Side-chain substitutions in a minibinder against a Nostoc oxidoreductase

A phenylalanine on a loop, with hydrophobic binder side chains gathered around its ring, marks the site considered here. The target is a molybdopterin-binding oxidoreductase from Nostoc, and its partner is a 92-residue minibinder. All structures and binding effects below come from computation, not experiment.

Target sequence: MNEFDQSLEDQSMNYVGMIAKFPLGVHDLKSFITPENHLFVLCHLGIPDIDIEQWRLKISGLVEQSLELSYQNLLSLEYRELTIFHQCSGNPLEPKVPTRTISNVTWGGVSLREILNQLQVKPEARYVWFAGTDRGAYEGVSSDSYIKDIPIAKALDNDVLLAYKLNGEFLSAERGFPLRLVVPGYYGTNFVKWLSHIYVTDRRSPGPFTTTFYNDRVGGDDATLKPVWEVAPESVIVHPSQNELLYLQPQTFSGWAWASKGIQSVDVSTDGGITWQAVEVEARLQYAWQRFTFQWTPPTPGQYSLMSRATDYDGAIQPIQQERNAVYIVAVTVKETTVKESKPFTVAE

Starting binder sequence: MDLYDRFDLNEEKLKKLREFVDKQDLTDEQKEEIYEVIDDFADHLDKFDKGKLDYRGFNPGSSTFGYVAELQDIIVYDYGVDKDEFFDALFG

This is the structural model for those sequences.
């Protein structure tokens, strides 16, 4: 009995198209580890129904030995954890909204490199394809499987996981139960959910999620396309919130910055990008996002435009506008403190 | 946590959202701000349905959820309208 294959054949795989949970506001990104109920969900082809007893991970291609693993086989392998920033496909060019499809979570699972080393990858390998069991339609394009690829050099990094836990808990169905690819420093579109096949090869995947979708245009009007792999430097101000009323007194701002290469520095502007000041940035822990903080005493009451701008260790700078990782402006109003007639004034009304 | 299907978003849903906003205890200026975003969202969906979006340099699905996020920020977070009512109006 092939229940896994039969389950796929018997069920409509076009559930409802793209399924999503909408992100909370950026002001909810307060803790270093993002709680699961604050995480954005995006399921391009719906959520497949997986019979775990029949599910297998198949690994083949340019390797000396193919491998097939059951869920119990995976659970018996050496367990590893890694805390990383996790950003889904980035902000759109329009409308201008702050990035909220960003999180910092701990993944747990098994090393992809350890598995591939045991299978002895052949020297002509250039890419690794990852296929999920989901199928359906996305943006008017039908697909029999969600397939993404990464370079072989990245697949052999020490830190790529085949994850079955998120923040210490086993994956839920919407998060990719039983198994999800985790590629630190890459955009979340590459974190293939419901993973069932790994194919080592010498060419890029021809599927729509590498050809039609998820490519960046290089050089403006150039037809040259670059795959959406490494996360460009980005930052968001978490406090203060958009349109927050502040008083004329010292303020402490905070936010997060992240990049595939890690964040070397963050600059903050309080005047809409006319002048910039370098601020304190916490050191990177594993592949986590990095907190920055800034103390500011507004010079006068009025309107202020706050901006943060991240620079990664390769010197790439977060753009001011017109990119998925562009600066988001936080507007605030500063008023004079309450007049003291009967008791000390307070920080907030 | 509710899951929503992108293909349930259409011009009829935006018309219902406009009617919902019209009934809220908001100023005319607040309503006009929201109506402008709804109009931009409707234009986006029309271009999307006609295949007139350039998605090779960006993710069209992210744009759709970007408009939902902008409306949520204005209607719910800025103006204090109940979040569940907003989502019911848009997706119900």
């Amino acid at each position: 009995m092939n229940e896994f294959d039969q389950s796929l054949e018997d069920q409509s795989m076009n559930y409802v198209g793209m399924i999503a949970k909408f992100p909370l506001g950026v002001h909810d990104l307060k803790s270093f580890i993002t709680p699961e109920n604050h995480l954005f969900v995006l399921c391009h082809l719906g959520i497949p129904d997986i019979d775990i007893e029949q599910w297998r991970l198949k690994i083949s291609g340019l390797v000396e030995q193919s491998l097939e693993l059951s869920y119990q086989n995976l659970l018996s392998l050496e367990y590893r954890e890694l805390t990383i920033f996790h950003q889904c496909s980035g902000n759109p060019l329009e409308p201008k909204v702050p990035t909220r499809t960003i999180s910092n979570v701990t993944w747990g699972g098994v090393s992809l490199r350890e598995i591939l080393n045991q299978l002895q990858v052949k020297p002509e390998a250039r890419y690794v394809w990852f296929a999920g069991t989901d199928r359906g339609a996305y943006e008017g394009v039908s697909s029999d499987s969600y397939i993404k690829d990464i370079p072989i050099a990245k697949a052999l990094d020490n830190d790529v996981l085949l994850a079955y836990k998120l923040n210490g808990e086993f994956l839920s169905a919407e998060r990719g139960f039983p198994l999800r690819l985790v590629v630190p420093g890459y955009y979340g579109t590459n974190f293939v959910k419901w993973l069932s096949h790994i194919y080592v090869t010498d060419r890029r995947s021809p599927g729509p999620f590498t050809t039609t979708f998820y490519n960046d245009r290089v050089g403006g009007d150039d037809a040259t396309l670059k795959p959406v792999w490494e996360v460009a430097p980005e930052s968001v101000i978490v406090h203060p919130s958009q349109n927050e009323l502040l008083y004329l007194q010292p303020q402490t701002f905070s936010g997060w910055a992240w990049a595939s290469k890690g964040i070397q520095s963050v600059d903050v502007s309080t005047d809409g990008g006319i002048t910039w000041q370098a601020v304190e940035v916490e050191a990177r822990l594993q592949y986590a996002w990095q907190r920055f903080t800034f103390q500011w005493t507004p010079p006068t009451p009025g309107q202020y435009s706050l901006m943060s701008r991240a620079t990664d260790y390769d010197g790439a700078i977060q753009p001011i506008q017109q990119e998925r990782n562009a600066v988001y402006i936080v507007a605030v109003t500063v008023k004079e403190t309450t007049v003291k007639e009967s008791k000390p004034f307070t920080v907030a009304e | 946590m509710d899951l929503y299907d992108r293909f349930d978003l259409n011009e009829e849903k935006l018309k219902k959202l406009r009617e919902f906003v019209d009934k809220q205890d908001l100023t005319d200026e607040q309503k006009e701000e929201i109506y402008e975003v709804i109009d931009d969202f409707a234009d986006h969906l029309d271009k999307f349905d006609k295949g007139k979006l350039d998605y090779r340099g960006f993710n069209p699905g992210s744009s759709t959820f970007g408009y939902v996020a902008e409306l949520q920020d204005i209607i719910v977070y800025d103006y204090g309208v109940d979040k569940d009512e907003f989502f019911d109006a848009l997706f119900g």

That phenylalanine is target Phe22. Elsewhere in the starting model, binder Tyr4 pairs its backbone with target Ala20, a long binder loop runs past target Glu139, and binder Asp73 forms a salt bridge with target Arg100. Each design is compared with the parent sequence, meaning the best one so far.

The first design carries F58M, in the long loop, where binder Phe58 grazes target Leu93 and Arg324. The variant is predicted to lose much of its affinity for the target. It has no reliable bound arrangement, so its contacts cannot be read. Such light contacts hardly explain the loss, though the rigid ring may shape the loop in a way flexible methionine cannot.

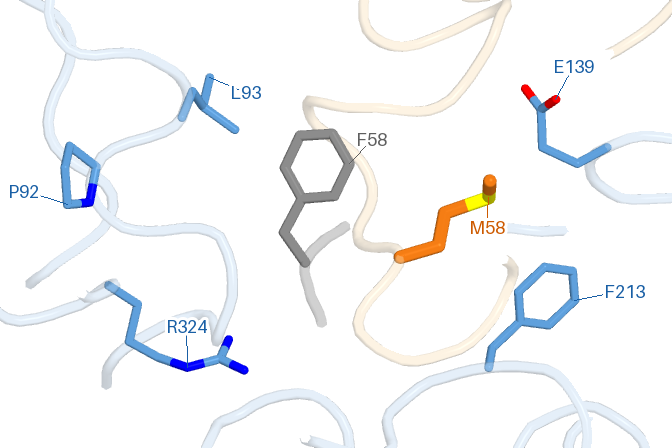
F58M is shown with the old side chain in gray, the new one in orange, and target Pro92, Leu93, Glu139, Phe213 and Arg324 in blue. The close-ups each come from a single predicted structure, whose polar contacts are dashed; only those that persist from model to model count as bonds in the text.

F7D replaces a ring in the binder's N-terminal loop that rests on target Gly17. Next to the parent sequence, this variant is predicted to bind better. Asp7 has no stable partner in this model, but binder Asp5 now lies against target Ile19, and binder Asp78 hydrogen-bonds to target Asn243. The benefit may be indirect, with a small polar residue letting the segment settle. F7D is carried forward.

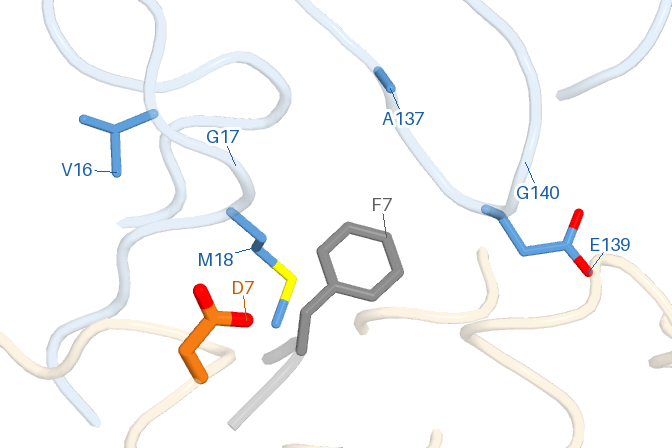
F7D is shown near target Val16, Gly17 and Met18.

In helix 4, the binder is changed by F91N, at a residue that leans on target Phe22. What follows for predicted binding is impairment. Asn91 makes no lasting contact. Binder Leu3 trades target Glu174 for Lys21, while binder Asp5 and Phe65 lose target Ile19 and Pro23, respectively. A short polar amide is probably poor cover for an aromatic ring.

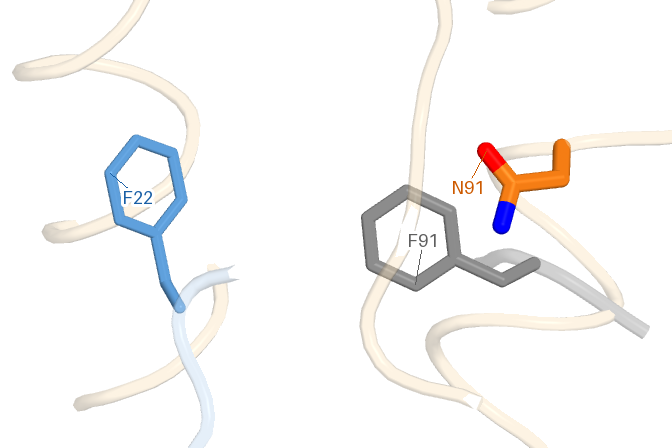
F91N is shown beside target Phe22.

E70K reverses a charge in helix 3, where binder Glu70 touches target Val97. The variant is expected to lose affinity. Lys70 still reaches that valine, but the hydrogen bond from binder Ser63 to the backbone of target Glu94 disappears. One possible reason for the loss is that positive charge is unwelcome on a helix facing target Arg100.

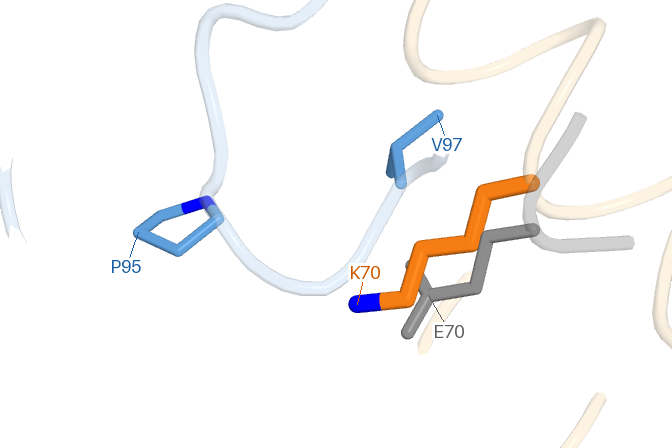
E70K is shown with target Pro95 and Val97.

D54Y alters a long-loop aspartate that, in the parent sequence, only brushes target Arg217. Compared with that parent, the variant binds worse in the model. Tyr54 skims target Thr212, and binder Asn59 gains target Phe213. Meanwhile, binder Leu3, Tyr55 and Phe58 come away from target Glu174, Phe213 and Leu93, respectively. The bulky ring seems to disturb its neighbors, and it also removes a negative charge near an arginine.

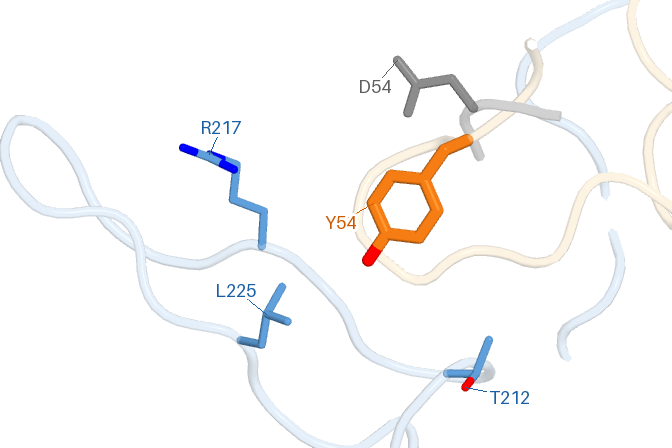
D54Y is shown with target Thr212, Arg217 and Leu225.

The binder is next changed by F58M+Y67V. In the parent sequence, Phe58 sits against target Pro92 and Leu93, and Tyr67 of helix 3 against target Pro95. The predicted result is severe impairment, with no dependable placement on the target. Aromatic rings stack well on proline, which may matter here. However, F58M was already very damaging alone, so the part played by Y67V is unknown.

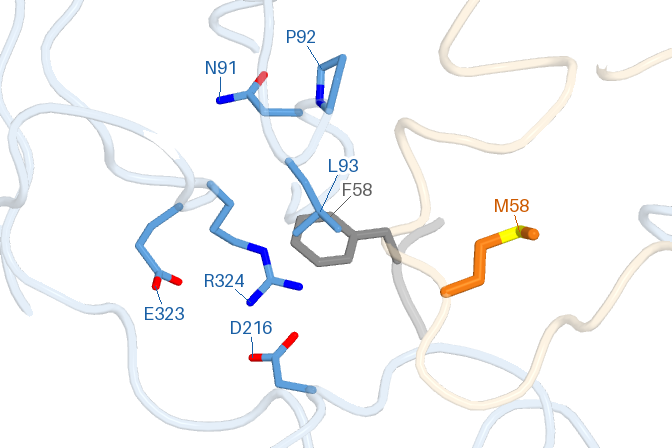
F58M, from F58M+Y67V, is shown near target Asn91, Pro92, Leu93 and Arg324.

K83E reverses a charge in helix 4, at a lysine with no persistent target contact. The variant is predicted to keep roughly the affinity of the parent sequence. Glu83 finds no partner either, which probably explains why its charge matters little. The substitution is not retained.

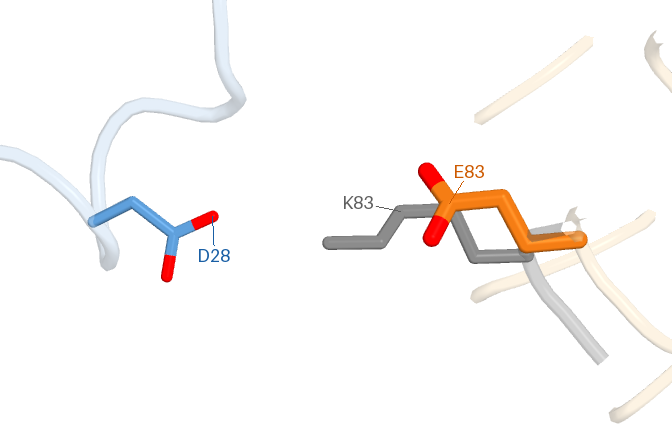
K83E is shown with target Asp28.

Y55F+Y67E alters two binder tyrosines: Tyr55, which lies on target Phe213 from the long loop, and Tyr67, which lies on target Pro95. Next to the parent sequence, the variant is predicted to bind far worse, and no convincing complex emerges. One substitution removes a hydroxyl, and the other puts a charge beside a nonpolar proline. Both designs that replace Tyr67 fare badly, but neither isolates its contribution.

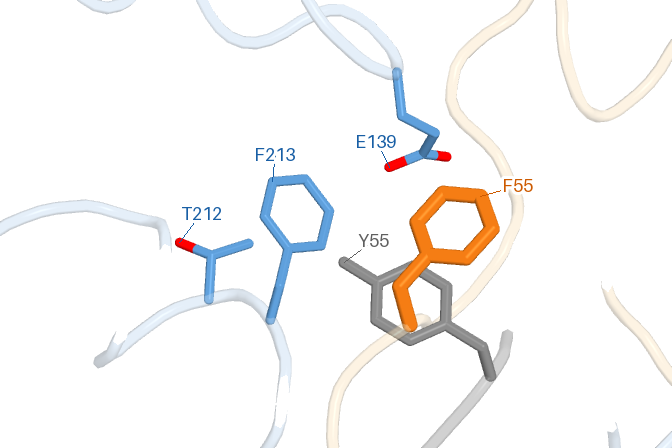
Y55F, from Y55F+Y67E, is overlaid on the parent's bound position near target Glu139, Thr212 and Phe213.

Near its N-terminus, the binder is changed by L3M, where leucine nestles against target Ile19, Val41 and Glu174. There is essentially no net effect on computed binding. Met3 keeps target Ile19 and Val41 and meets Ala20 and Lys21 in place of Glu174. This patch appears to accept either medium-sized hydrophobic side chain. Leu3 stays.

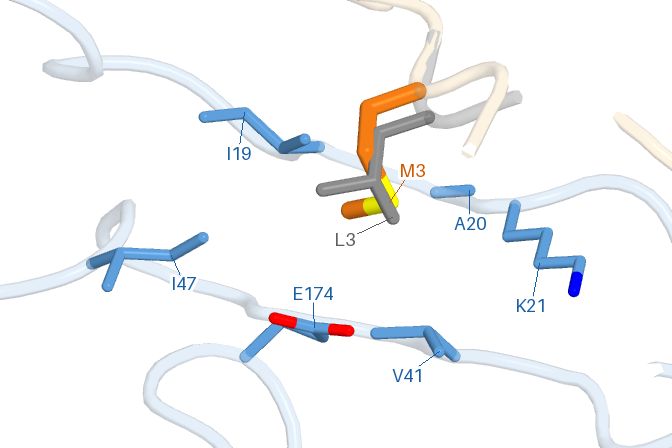
L3M is shown among target Ile19, Ala20, Lys21, Val41 and Glu174.

Y4L+G66M combines substitutions in the N-terminal loop and helix 3. Binder Tyr4 shares a backbone hydrogen bond with target Ala20 and rests on Phe22, while binder Gly66 lightly touches target Pro95 and Val97. The variant is expected to lose a great deal of affinity, and it cannot be placed with confidence. Leucine may cover the target's ring poorly, or methionine may crowd a gap suited to glycine. The pair does not separate these explanations.

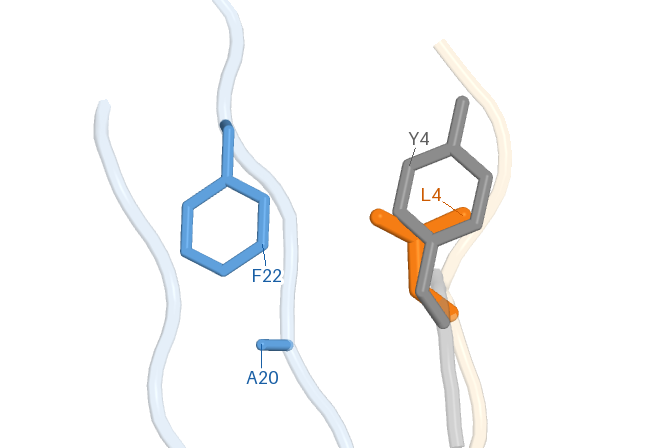
Y4L, from Y4L+G66M, is shown with target Ala20 and Phe22.

F48L lies in helix 2, where binder Phe48 presses against target Tyr138 and Glu139. Relative to the parent sequence, the variant is predicted to bind far better. Leu48 keeps the Glu139 contact, and the binder shifts on the target. Binder His44 now hydrogen-bonds to Glu139, and binder Phe58 moves from target Leu93 to Glu139 and Phe213. Binder Pro60 leaves Phe213, and binder Ser63 loses its bond to target Glu94, so that bond looks dispensable in this arrangement. The smaller side chain plausibly allows a better fit around Glu139. F48L joins F7D in the parent sequence.

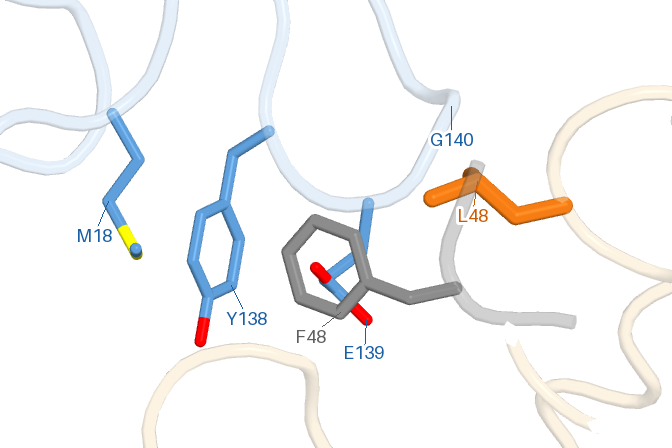
F48L is shown with target Met18, Tyr138, Glu139 and Gly140.

The binder is then changed by R6L+A69N. Arg6, in the N-terminal loop, lies against target Met18 and pairs backbones with it, while the backbone of Ala69, in helix 3, hydrogen-bonds to target Arg100. What follows for predicted binding is enhancement. Both positions keep those contacts. Leu6 also reaches target Ala20 and Phe22, and Asn69 adds a side-chain hydrogen bond to Arg100. Binder Glu70 picks up target Val97, while binder Phe65 leaves Met18. Leucine suits a hydrophobic patch and an amide oxygen suits arginine, so either or both may be responsible. Both are carried forward.

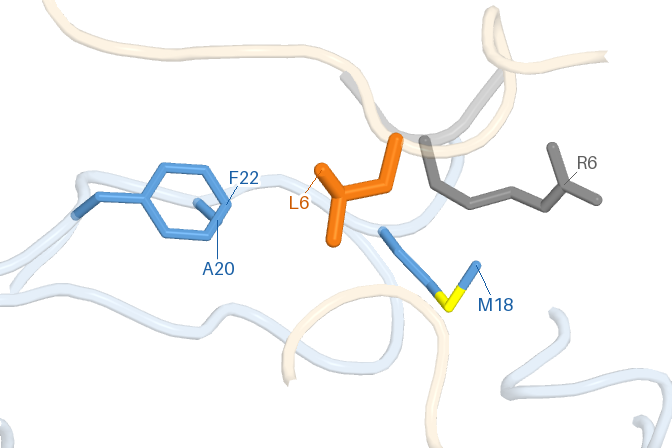
R6L, from R6L+A69N, is shown with target Met18, Ala20 and Phe22.

D5Y replaces an aspartate in the binder's N-terminal loop that touches target Ile19. The variant is expected to keep about the same affinity as the parent sequence. Tyr5 holds Ile19 and adds target Tyr15, and binder Met1 meets target Lys21, but binder Glu70 loses target Val97. The gains may be too peripheral to matter, or may be offset by the loss. Asp5 stays.

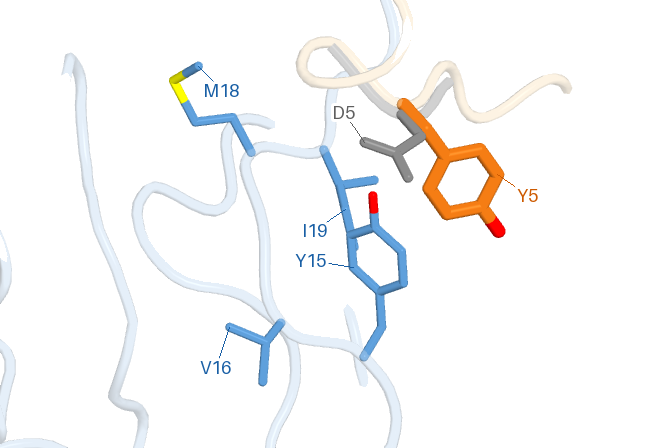
D5Y is shown with target Tyr15, Val16, Met18 and Ile19.

S63L enlarges a long-loop serine that now sits against target Glu139. Next to the parent sequence, the variant binds far worse in the model. Leu63 lands on target Pro92, and the binder moves. Its Arg56, Gly57 and Phe58 find target Glu94, Arg324 and Ser89, respectively, but its His44 and Tyr55 lose their hydrogen bonds to target Glu139, and its Leu53 no longer rests there. Leucine is probably too bulky or too nonpolar for the space beside that glutamate.

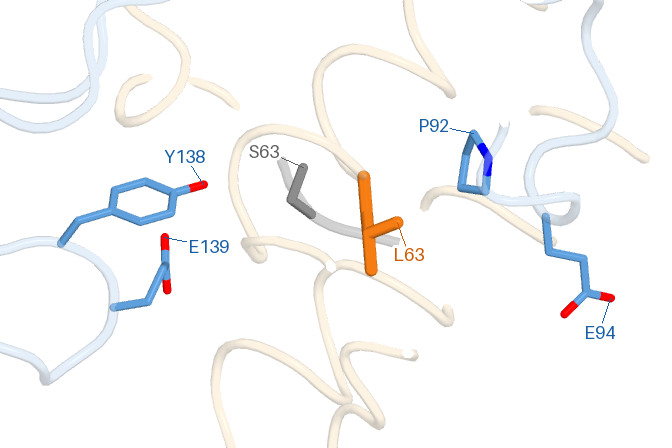
S63L is shown with target Pro92, Glu94, Tyr138 and Glu139.

The best design overall is R6L+F7D+F48L+A69N. It is predicted to bind far better than the starting sequence, and its interface is modelled with confidence.

Final binder sequence: MDLYDLDDLNEEKLKKLREFVDKQDLTDEQKEEIYEVIDDFADHLDKLDKGKLDYRGFNPGSSTFGYVNELQDIIVYDYGVDKDEFFDALFG

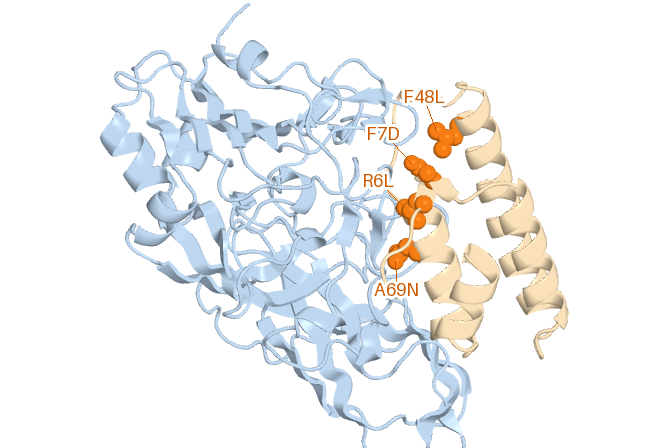
The final complex is shown with the target in pale blue, the binder in pale orange, and the side chains of R6L+F7D+F48L+A69N as orange spheres.

The predictions favor a binder that covers the target's Met18, Ile19, Ala20 and Phe22 with hydrophobic side chains. Binder Tyr4 and Leu6 pair backbones with this stretch, and they join Phe65, Val68 and Phe87 around Phe22. Binder position 3 takes leucine or methionine, position 7 does better with aspartate than phenylalanine, and position 91 does better with phenylalanine than asparagine.

Around target Glu139, the models favor a close fit: leucine at binder position 48, a small serine at 63, and hydrogen bonds from His44, Tyr55 and Thr64, with the rings of Tyr55 and Phe58 against target Phe213. Target Arg100 is best met by polar and acidic groups, here binder Asn69, Gln72 and Asp73.

The predictions argue against bulky replacements at binder positions 54 and 63, lysine at 70, and giving up the rings at 58 and 91. Tyr4, Tyr55, Gly66 and Tyr67 are prudent to keep, although the evidence for them comes only from paired substitutions.